# Minibinder mutations against flagellar protein FlgN

The target was flagellar protein FlgN from Nitrospinota.

Target sequence: MMKKQKAEIIQLLKQKQESCSRLLQKVEEQMELVNLQDESRLLGVVEAKETMVDQLNEIDRKIAEEVSSLNEATRKSLVREGAELARCIENDLEKIIAIETVCQQKIDQVKAEVVEKIMELKKGQVLLKGYGVSPRVKSKISKNV

Starting binder sequence: MESPKEKKAKKIINEGGYPVLDLVKLLEVAEEGEEAKESGEEIDEEEFEEVEKRADEVLDYFL

The predicted pose of the binder on its target:
């Protein structure tokens, strides 16, 4: 019984390793897409990362459930047998954190640049109206949130 | 079991989704504004009013 439960937990750890690897690949893709400013593909990356985190949470829940029934001797054996998988998972998580951190800094920089561009576009529209030149005569009072 | 590093990774990913979505919206508005400028059409004031509000939040971040 304990040998079968341990084997199931090792399989879950392998699934966790694969999930972390896929998440790392997606985070690397996000960095490329920020540099390219590909907004449609960036939206897909956000959705994919949310799904991958949900999958990781489910794997963690299953591991916790299976581990809760193990005696101390079996827990120690599991730690030894899963050590390499745990190391690989931790390594991928370190890379994910590092890349996401750099990516968030780049996103903040690009956001500021795009905001400035938008404000200049709006300023140009106001100047056109001020000189009596209006490409499209339609305005309305609104709040958009 | 979830390690401290895993908690941190999930937190950073979840918090990072909002800045990406903000960037996506800003890029869409900028593209629409560029197209309107090139065609001589009026820029949608509702979209630019929202960006103006968000610009205050973004600029406060850098202050």
């Amino acid at each position: 019984m304990m040998k079968k439960q341990k084997a199931e937990i090792i399989q879950l750890l392998k699934q966790k390793q694969e999930s972390c690897s896929r998440l790392l690949q997606k985070v690397e893709e996000q960095m490329e897409l920020v540099n390219l400013q590909d907004e449609s593909r960036l939206l897909g990356v956000v959705e994919a990362k949310e799904t991958m985190v949900d999958q990781l949470n489910e794997i963690d829940r299953k591991i916790a459930e299976e581990v809760s029934s193990l005696n101390e001797a079996t827990r120690k054996s599991l730690v030894r047998e899963g050590a390499e998988l745990a190391r690989c998972i931790e390594n991928d998580l370190e890379k994910i954190i590092a890349i996401e951190t750099v990516c968030q800094q780049k996103i903040d920089q690009v956001k500021a640049e795009v905001v400035e561009k938008i404000m200049e576009l709006k300023k140009g529209q106001v100047l056109l109206k001020g000189y009596g030149v209006s490409p499209r005569v339609k305005s309305k009072i609104s709040k958009n949130v | 079991m979830e390690s401290p590093k895993e908690k941190k990774a999930k937190k950073i990913i979840n918090e990072g989704g909002y800045p990406v979505l903000d960037l996506v919206k800003l890029l869409e508005v900028a593209e629409e504004g560029e197209e309107a400028k090139e065609s001589g059409e009026e820029i949608d004031e509702e979209e630019f009013e929202e960006v103006e509000k968000r610009a205050d939040e973004v600029l406060d971040y850098f202050l």

All structures, and all judgments of whether a mutation strengthened, weakened or maintained binding, were computed rather than measured.

## K8->D + I13->L

K8->D + I13->L, both in the binder's first helix, left predicted affinity about where it started. K8 had rested against target I97, which the shorter aspartate only grazed. Leucine kept the contacts of I13 with target L23, V53, I96 and E100 but lost K49, suggesting that this largely hydrophobic patch could accept a differently branched side chain. The starting design remained the template, the best design so far and the basis for the next variant.

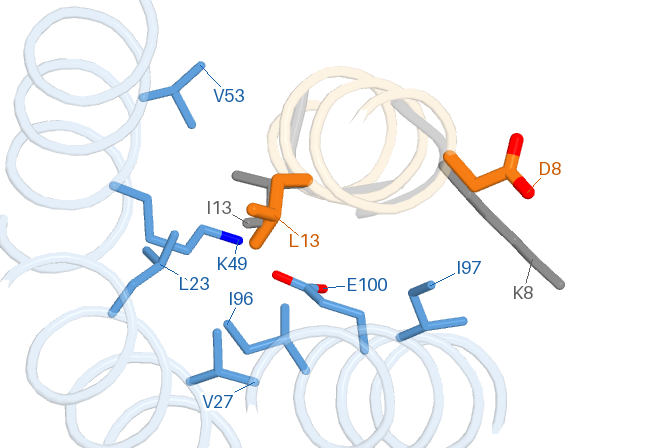
K8->D + I13->L near target L23, V53, I96 and I97, with old side chains in gray, new ones in orange and target residues in blue. Only one of the repeated predictions is pictured each time, with dashes for its possible hydrogen bonds; a bond that most other predictions lack is treated as absent in the text.

## A36->V + K37->N

The predicted effect of A36->V + K37->N was positive, and this variant became the template. Near the end of the first helix, A36 had made no stable contact and K37 had only brushed target L121. Valine now lightly touched target Q125, while asparagine formed a hydrogen bond to the backbone of L121. Binder L59 also gained contact with target K122. The short amide may have anchored this end of the helix, although neither mutation was tested alone.

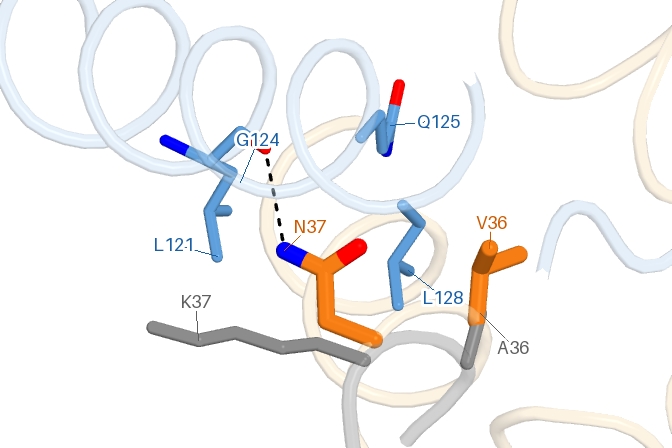
A36->V + K37->N beside target L121, G124, Q125 and L128.

## E52->Y

E52->Y, in the second helix, was predicted to be harmless but brought no gain, so it was not kept. The glutamate's salt bridge to target K129 gave way to tyrosine packing against target K122, Q125 and V126. The broader contact of the ring may have compensated for the lost charge pair.

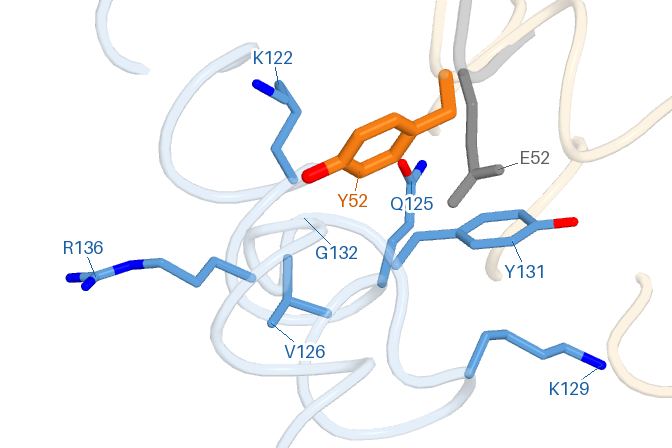
E52->Y among target K122, Q125, V126 and K129.

## A55->V

A55->V outperformed the template in silico and was carried forward. Both side chains lay against target K122 from the second helix, but the surroundings changed. Binder N37 and F48 gained contact with target L128, and binder E52 formed a salt bridge to K122, while binder E34 lost its packing against target K117 and L121. The larger valine plausibly filled the space better and settled its neighbors against this stretch of the target.

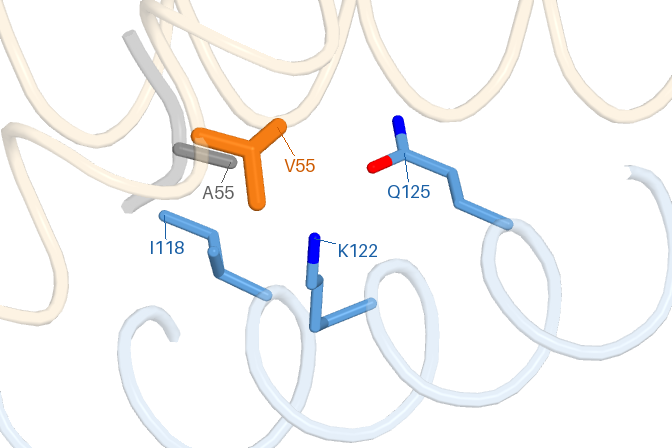
A55->V with target I118, K122 and Q125.

## E6->M

Predicted affinity held steady with E6->M, and the template was retained. Early in the first helix, E6 had formed a salt bridge with target K16 but also sat near the like charge of target D60. Methionine removed both interactions, kept contact with target L93 and reached target L56. The gains and losses may have roughly canceled.

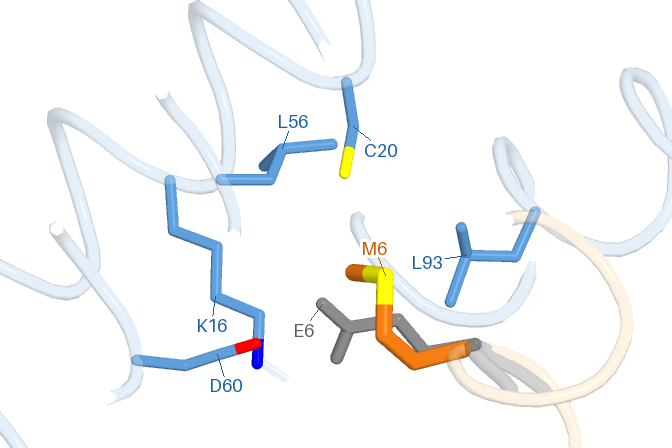
E6->M near target K16, L56, D60 and L93.

## K5->S

K5->S had a neutral predicted effect and was not adopted. At the start of the first helix, lysine had lain along target E90, L93 and E94, forming salt bridges with both glutamates. Serine offered only a hydrogen bond to E90. Those salt bridges appeared dispensable, as charge pairs exposed to water often are.

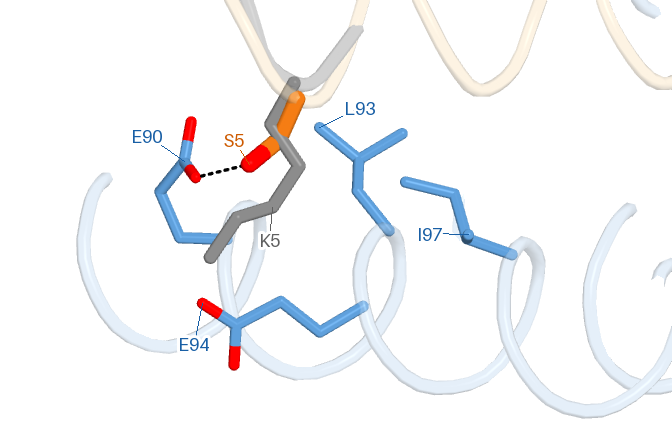
K5->S beside target E90, L93 and E94.

## L21->E + V24->Y

With L21->E + V24->Y, predicted affinity fell sharply, and the variant was discarded. In the middle of the first helix, L21 had sat against target V46, whereas glutamate only skimmed target L43. Tyrosine kept the valine's contact with target E39 and added S40 and L43, while binder L27 lost target Q37. A charge beside hydrophobic residues, a bulky ring that disturbed the fit, or both could have caused the drop.

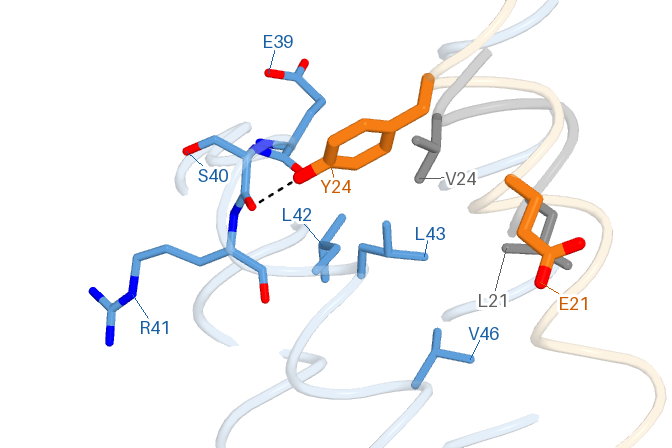
L21->E + V24->Y facing target E39, S40, L43 and V46.

## P19->A

P19->A performed on a par with the template in silico and was set aside. Proline had made glancing contact with target I107 and K111, and alanine settled more firmly against I107. Alanine generally suits a helix better than proline, but neither that preference nor the closer contact yielded an advantage here.

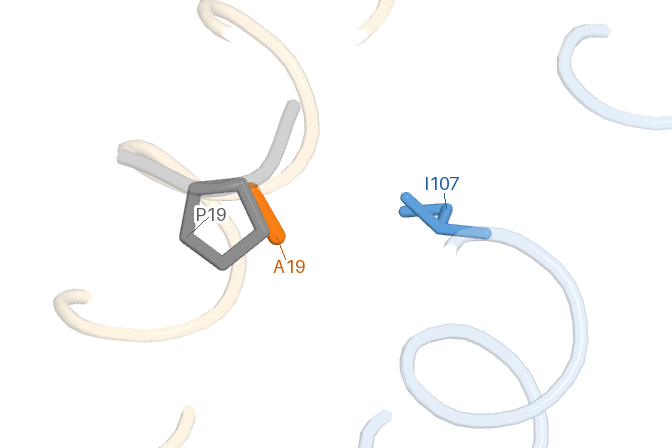
P19->A next to target I107.

## K5->L

K5->L was predicted to be harmless, and the template stayed the same. Leucine retained contact with target E90, L93 and E94 and added I97. The lysine's salt bridges disappeared, as did the hydrogen bond from binder S3 to E90. Together with the serine variant, this suggested that position 5 accepted charged, small polar and hydrophobic side chains alike.

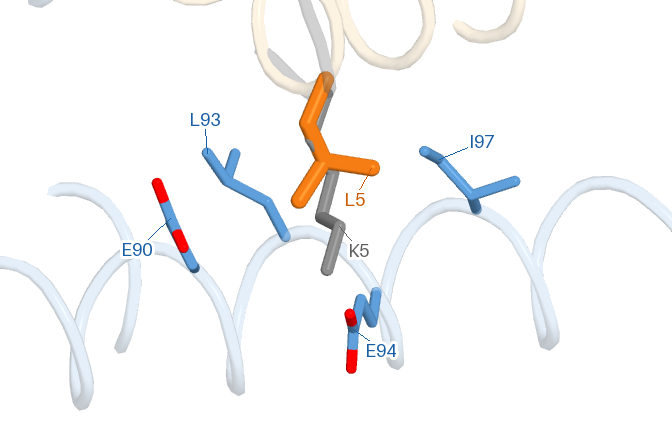
K5->L alongside target E90, L93, E94 and I97.

## L27->F + V58->Y

The predicted effect of L27->F + V58->Y was strongly negative, so neither mutation was kept. Phenylalanine preserved the leucine's contacts with target Q37, E39 and V114 and added V110. In the second helix, however, tyrosine lost the valine's contact with target I118 and found no stable replacement. Binder L23 also lost target I107. One or both rings may have been too large for sites that had accommodated smaller aliphatic side chains.

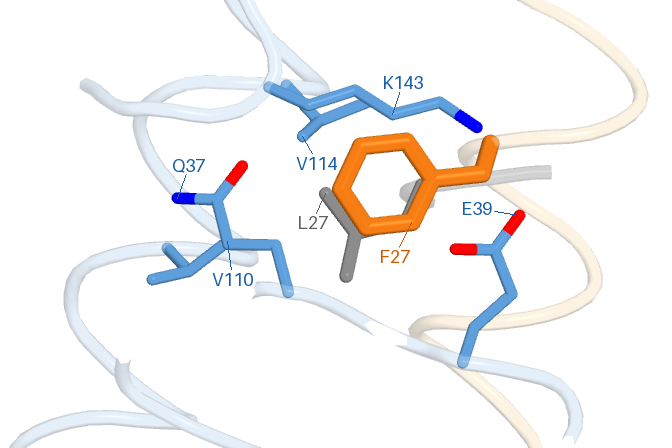
L27->F among target Q37, E39, V110 and V114.

## L59->H

L59->H underperformed in silico and was rejected. Late in the second helix, leucine had spanned target I118, M119 and K122, of which histidine kept only K122. The salt bridge from binder E52 to K122 was also lost. The more polar ring was probably a poor match for the hydrophobic surface of I118 and M119.

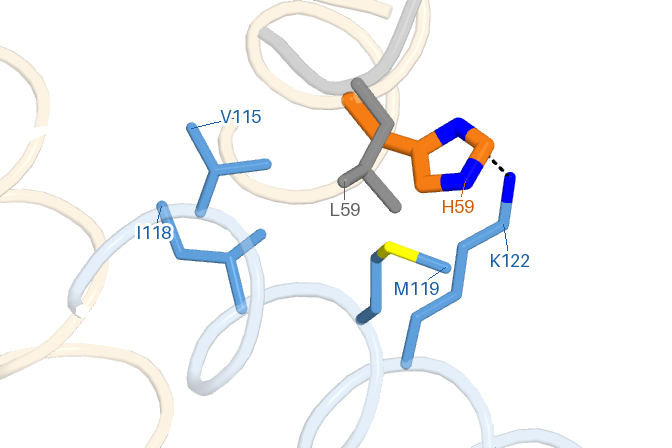
L59->H opposite target V115, I118, M119 and K122.

## I13->K

I13->K was predicted to be very harmful and was dropped. Isoleucine had nestled among target L23, K49, V53, I96 and E100, but lysine retained only V53. Nearby, binder K5 and K10 lost contacts too. Since leucine had been tolerated here, the likely cause was the cost of bringing a charged group into a largely hydrophobic site.

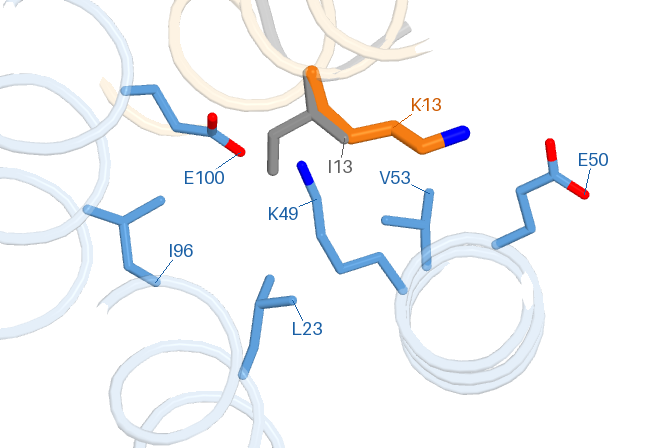
I13->K with target L23, K49, V53, I96 and E100.

## E28->V + D56->P

Predicted affinity fell with E28->V + D56->P, leaving the template in place. Binder position 28 only grazed target E39 with either side chain. Proline removed the salt bridge from binder D56 to target K122, and binder N37 lost its hold on target L121 and L128. Lacking a backbone amide hydrogen, proline may have distorted the second helix, though its effect could not be separated from that of the valine.

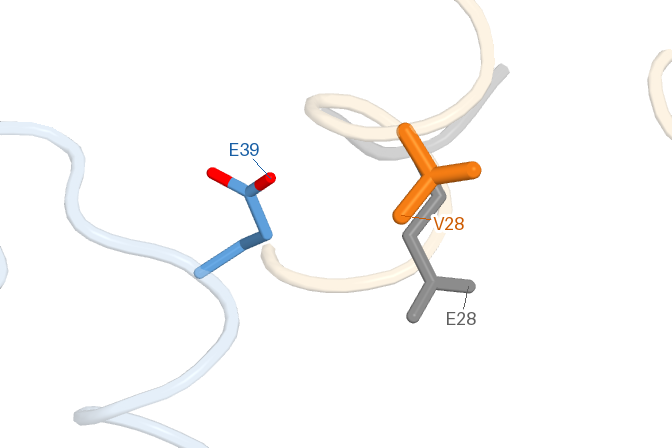
E28->V beside target E39.

## G16->A + V20->A

G16->A + V20->A made little difference to predicted binding and was not carried forward. Glycine had lightly touched target Q104, and alanine also brushed E100. At binder position 20, packing against target L42 and V46 dwindled to slight contact with those residues and I107. Either the valine contributed little, or helix-favoring alanine made up for its loss.

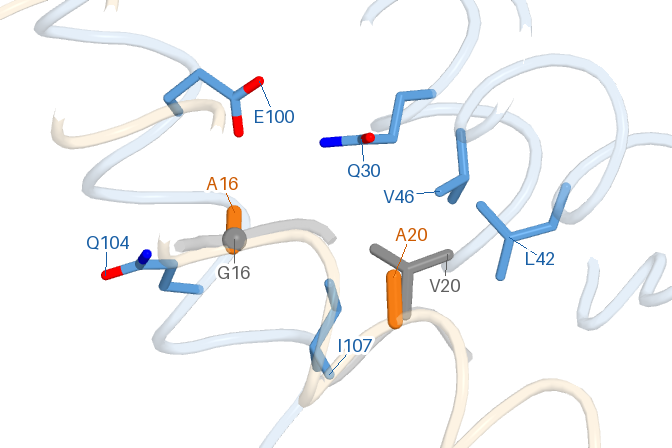
G16->A + V20->A near target L42, V46, E100, Q104 and I107.

## L23->M

The binder mutation L23->M matched the template in silico without replacing it. From the middle of the first helix, methionine met target I107, V110 and K111, just as leucine had. A flexible hydrophobic side chain of similar size seemed to serve this patch equally well.

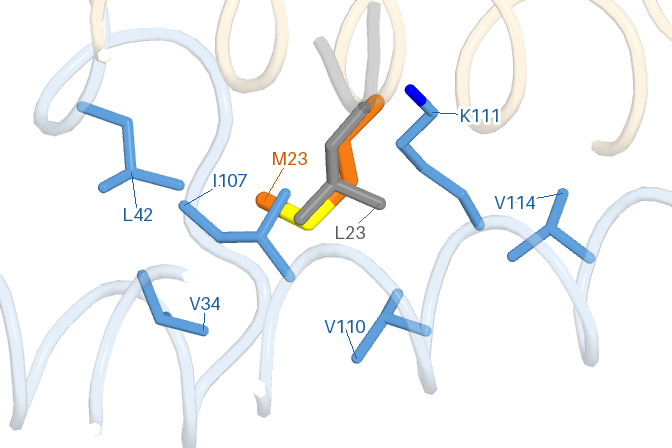
Binder L23->M against target I107, V110 and K111.

## L26->E

L26->E had a negative predicted effect and was not retained. Leucine had reached from the first helix to target K111, V114, V115 and I118. Glutamate kept K111 and V114 but lost the others, and it formed no salt bridge with the lysine. This site apparently favored nonpolar coverage despite the nearby positive charge.

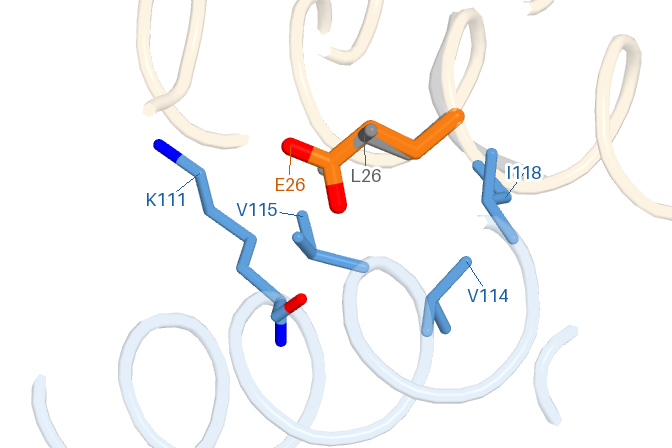
L26->E facing target K111, V114, V115 and I118.

## I13->L + G33->A

I13->L + G33->A neither raised nor lowered predicted affinity appreciably, so the template stood. Leucine stayed against target L23, V53 and I96 while losing K49 and E100, again suggesting that the hydrophobic contacts mattered most. Farther along the first helix, alanine turned the glycine's faint contact with target L121 into closer packing, without a net benefit for the pair.

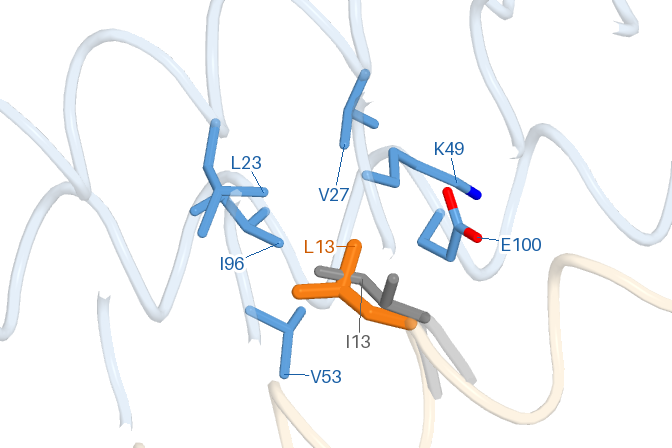
I13->L among target L23, K49, V53, I96 and E100.

## E38->Q + S39->D

The predicted effect of E38->Q + S39->D was negligible, and the pair was left out. These binder positions, at the end of the first helix and in the following loop, made no lasting target contact before or after mutation, consistent with the outcome.

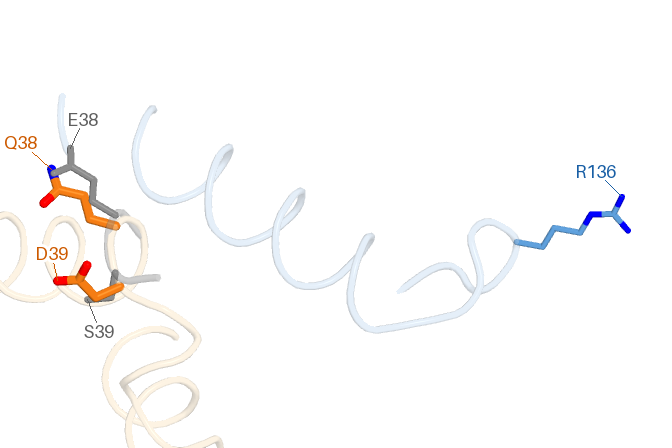
E38->Q + S39->D with target R136.

## E6->A + E45->S

E6->A + E45->S was predicted to be harmless but did not displace the template. Alanine gave up the salt bridge to target K16, escaped the like charge of D60 and only skimmed L93. In the second helix, where E45 had had no stable partner, serine met target P135 and made a hydrogen bond between its own backbone and that of target R136. These new contacts may have been weak, or offset by losses around binder position 6.

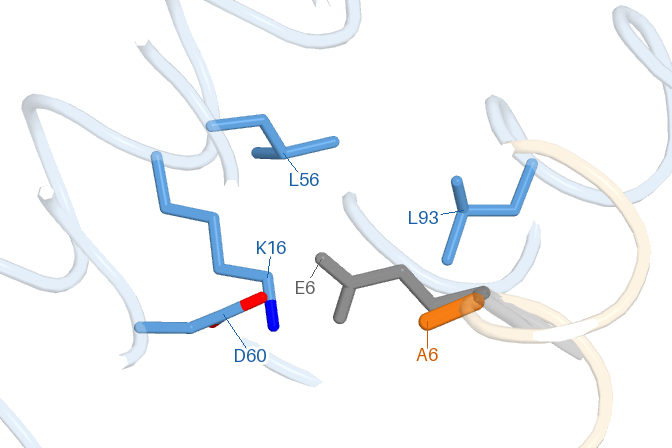
E6->A near target K16, L56, D60 and L93.

## A36->V + K37->N + A55->V

The best design overall combined A36->V + K37->N + A55->V. It outperformed the starting design in silico, and its interface was predicted with confidence.

Final binder sequence: MESPKEKKAKKIINEGGYPVLDLVKLLEVAEEGEEVNESGEEIDEEEFEEVEKRVDEVLDYFL

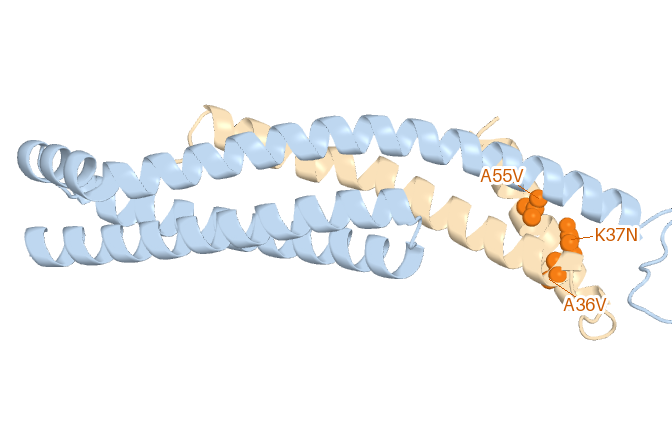
The final complex, with the target in pale blue, the binder in pale orange and the side chains changed by A36->V + K37->N + A55->V as orange spheres.

## What the predictions favored

The predictions favored aliphatic side chains along the target's hydrophobic surfaces. The clearest evidence came from single mutations of binder I13, facing target L23, V53 and I96; binder L26, facing target V114, V115 and I118; and binder L59, facing target I118 and M119. Conservative replacements, leucine at binder position 13 and methionine at 23, were tolerated.

Predicted gains arose around target L121 to L128. Valine was preferred to alanine at binder position 55, and binder V36 with N37 helped as a pair, with the asparagine bonding to the target backbone. By contrast, the salt bridges of binder K5, E6 and E52 could be given up with little predicted change, although E52 was tested only before V55 was introduced.

The predictions argued against lysine at binder position 13, glutamate at 26 and histidine at 59, and by inference against charged or polar groups at those sites. They also disfavored L21->E + V24->Y, L27->F + V58->Y and E28->V + D56->P. Although those pairs were never separated, the cautious reading was to keep binder positions 21, 24, 27 and 58 aliphatic and moderate in size, and to keep proline out of the second helix.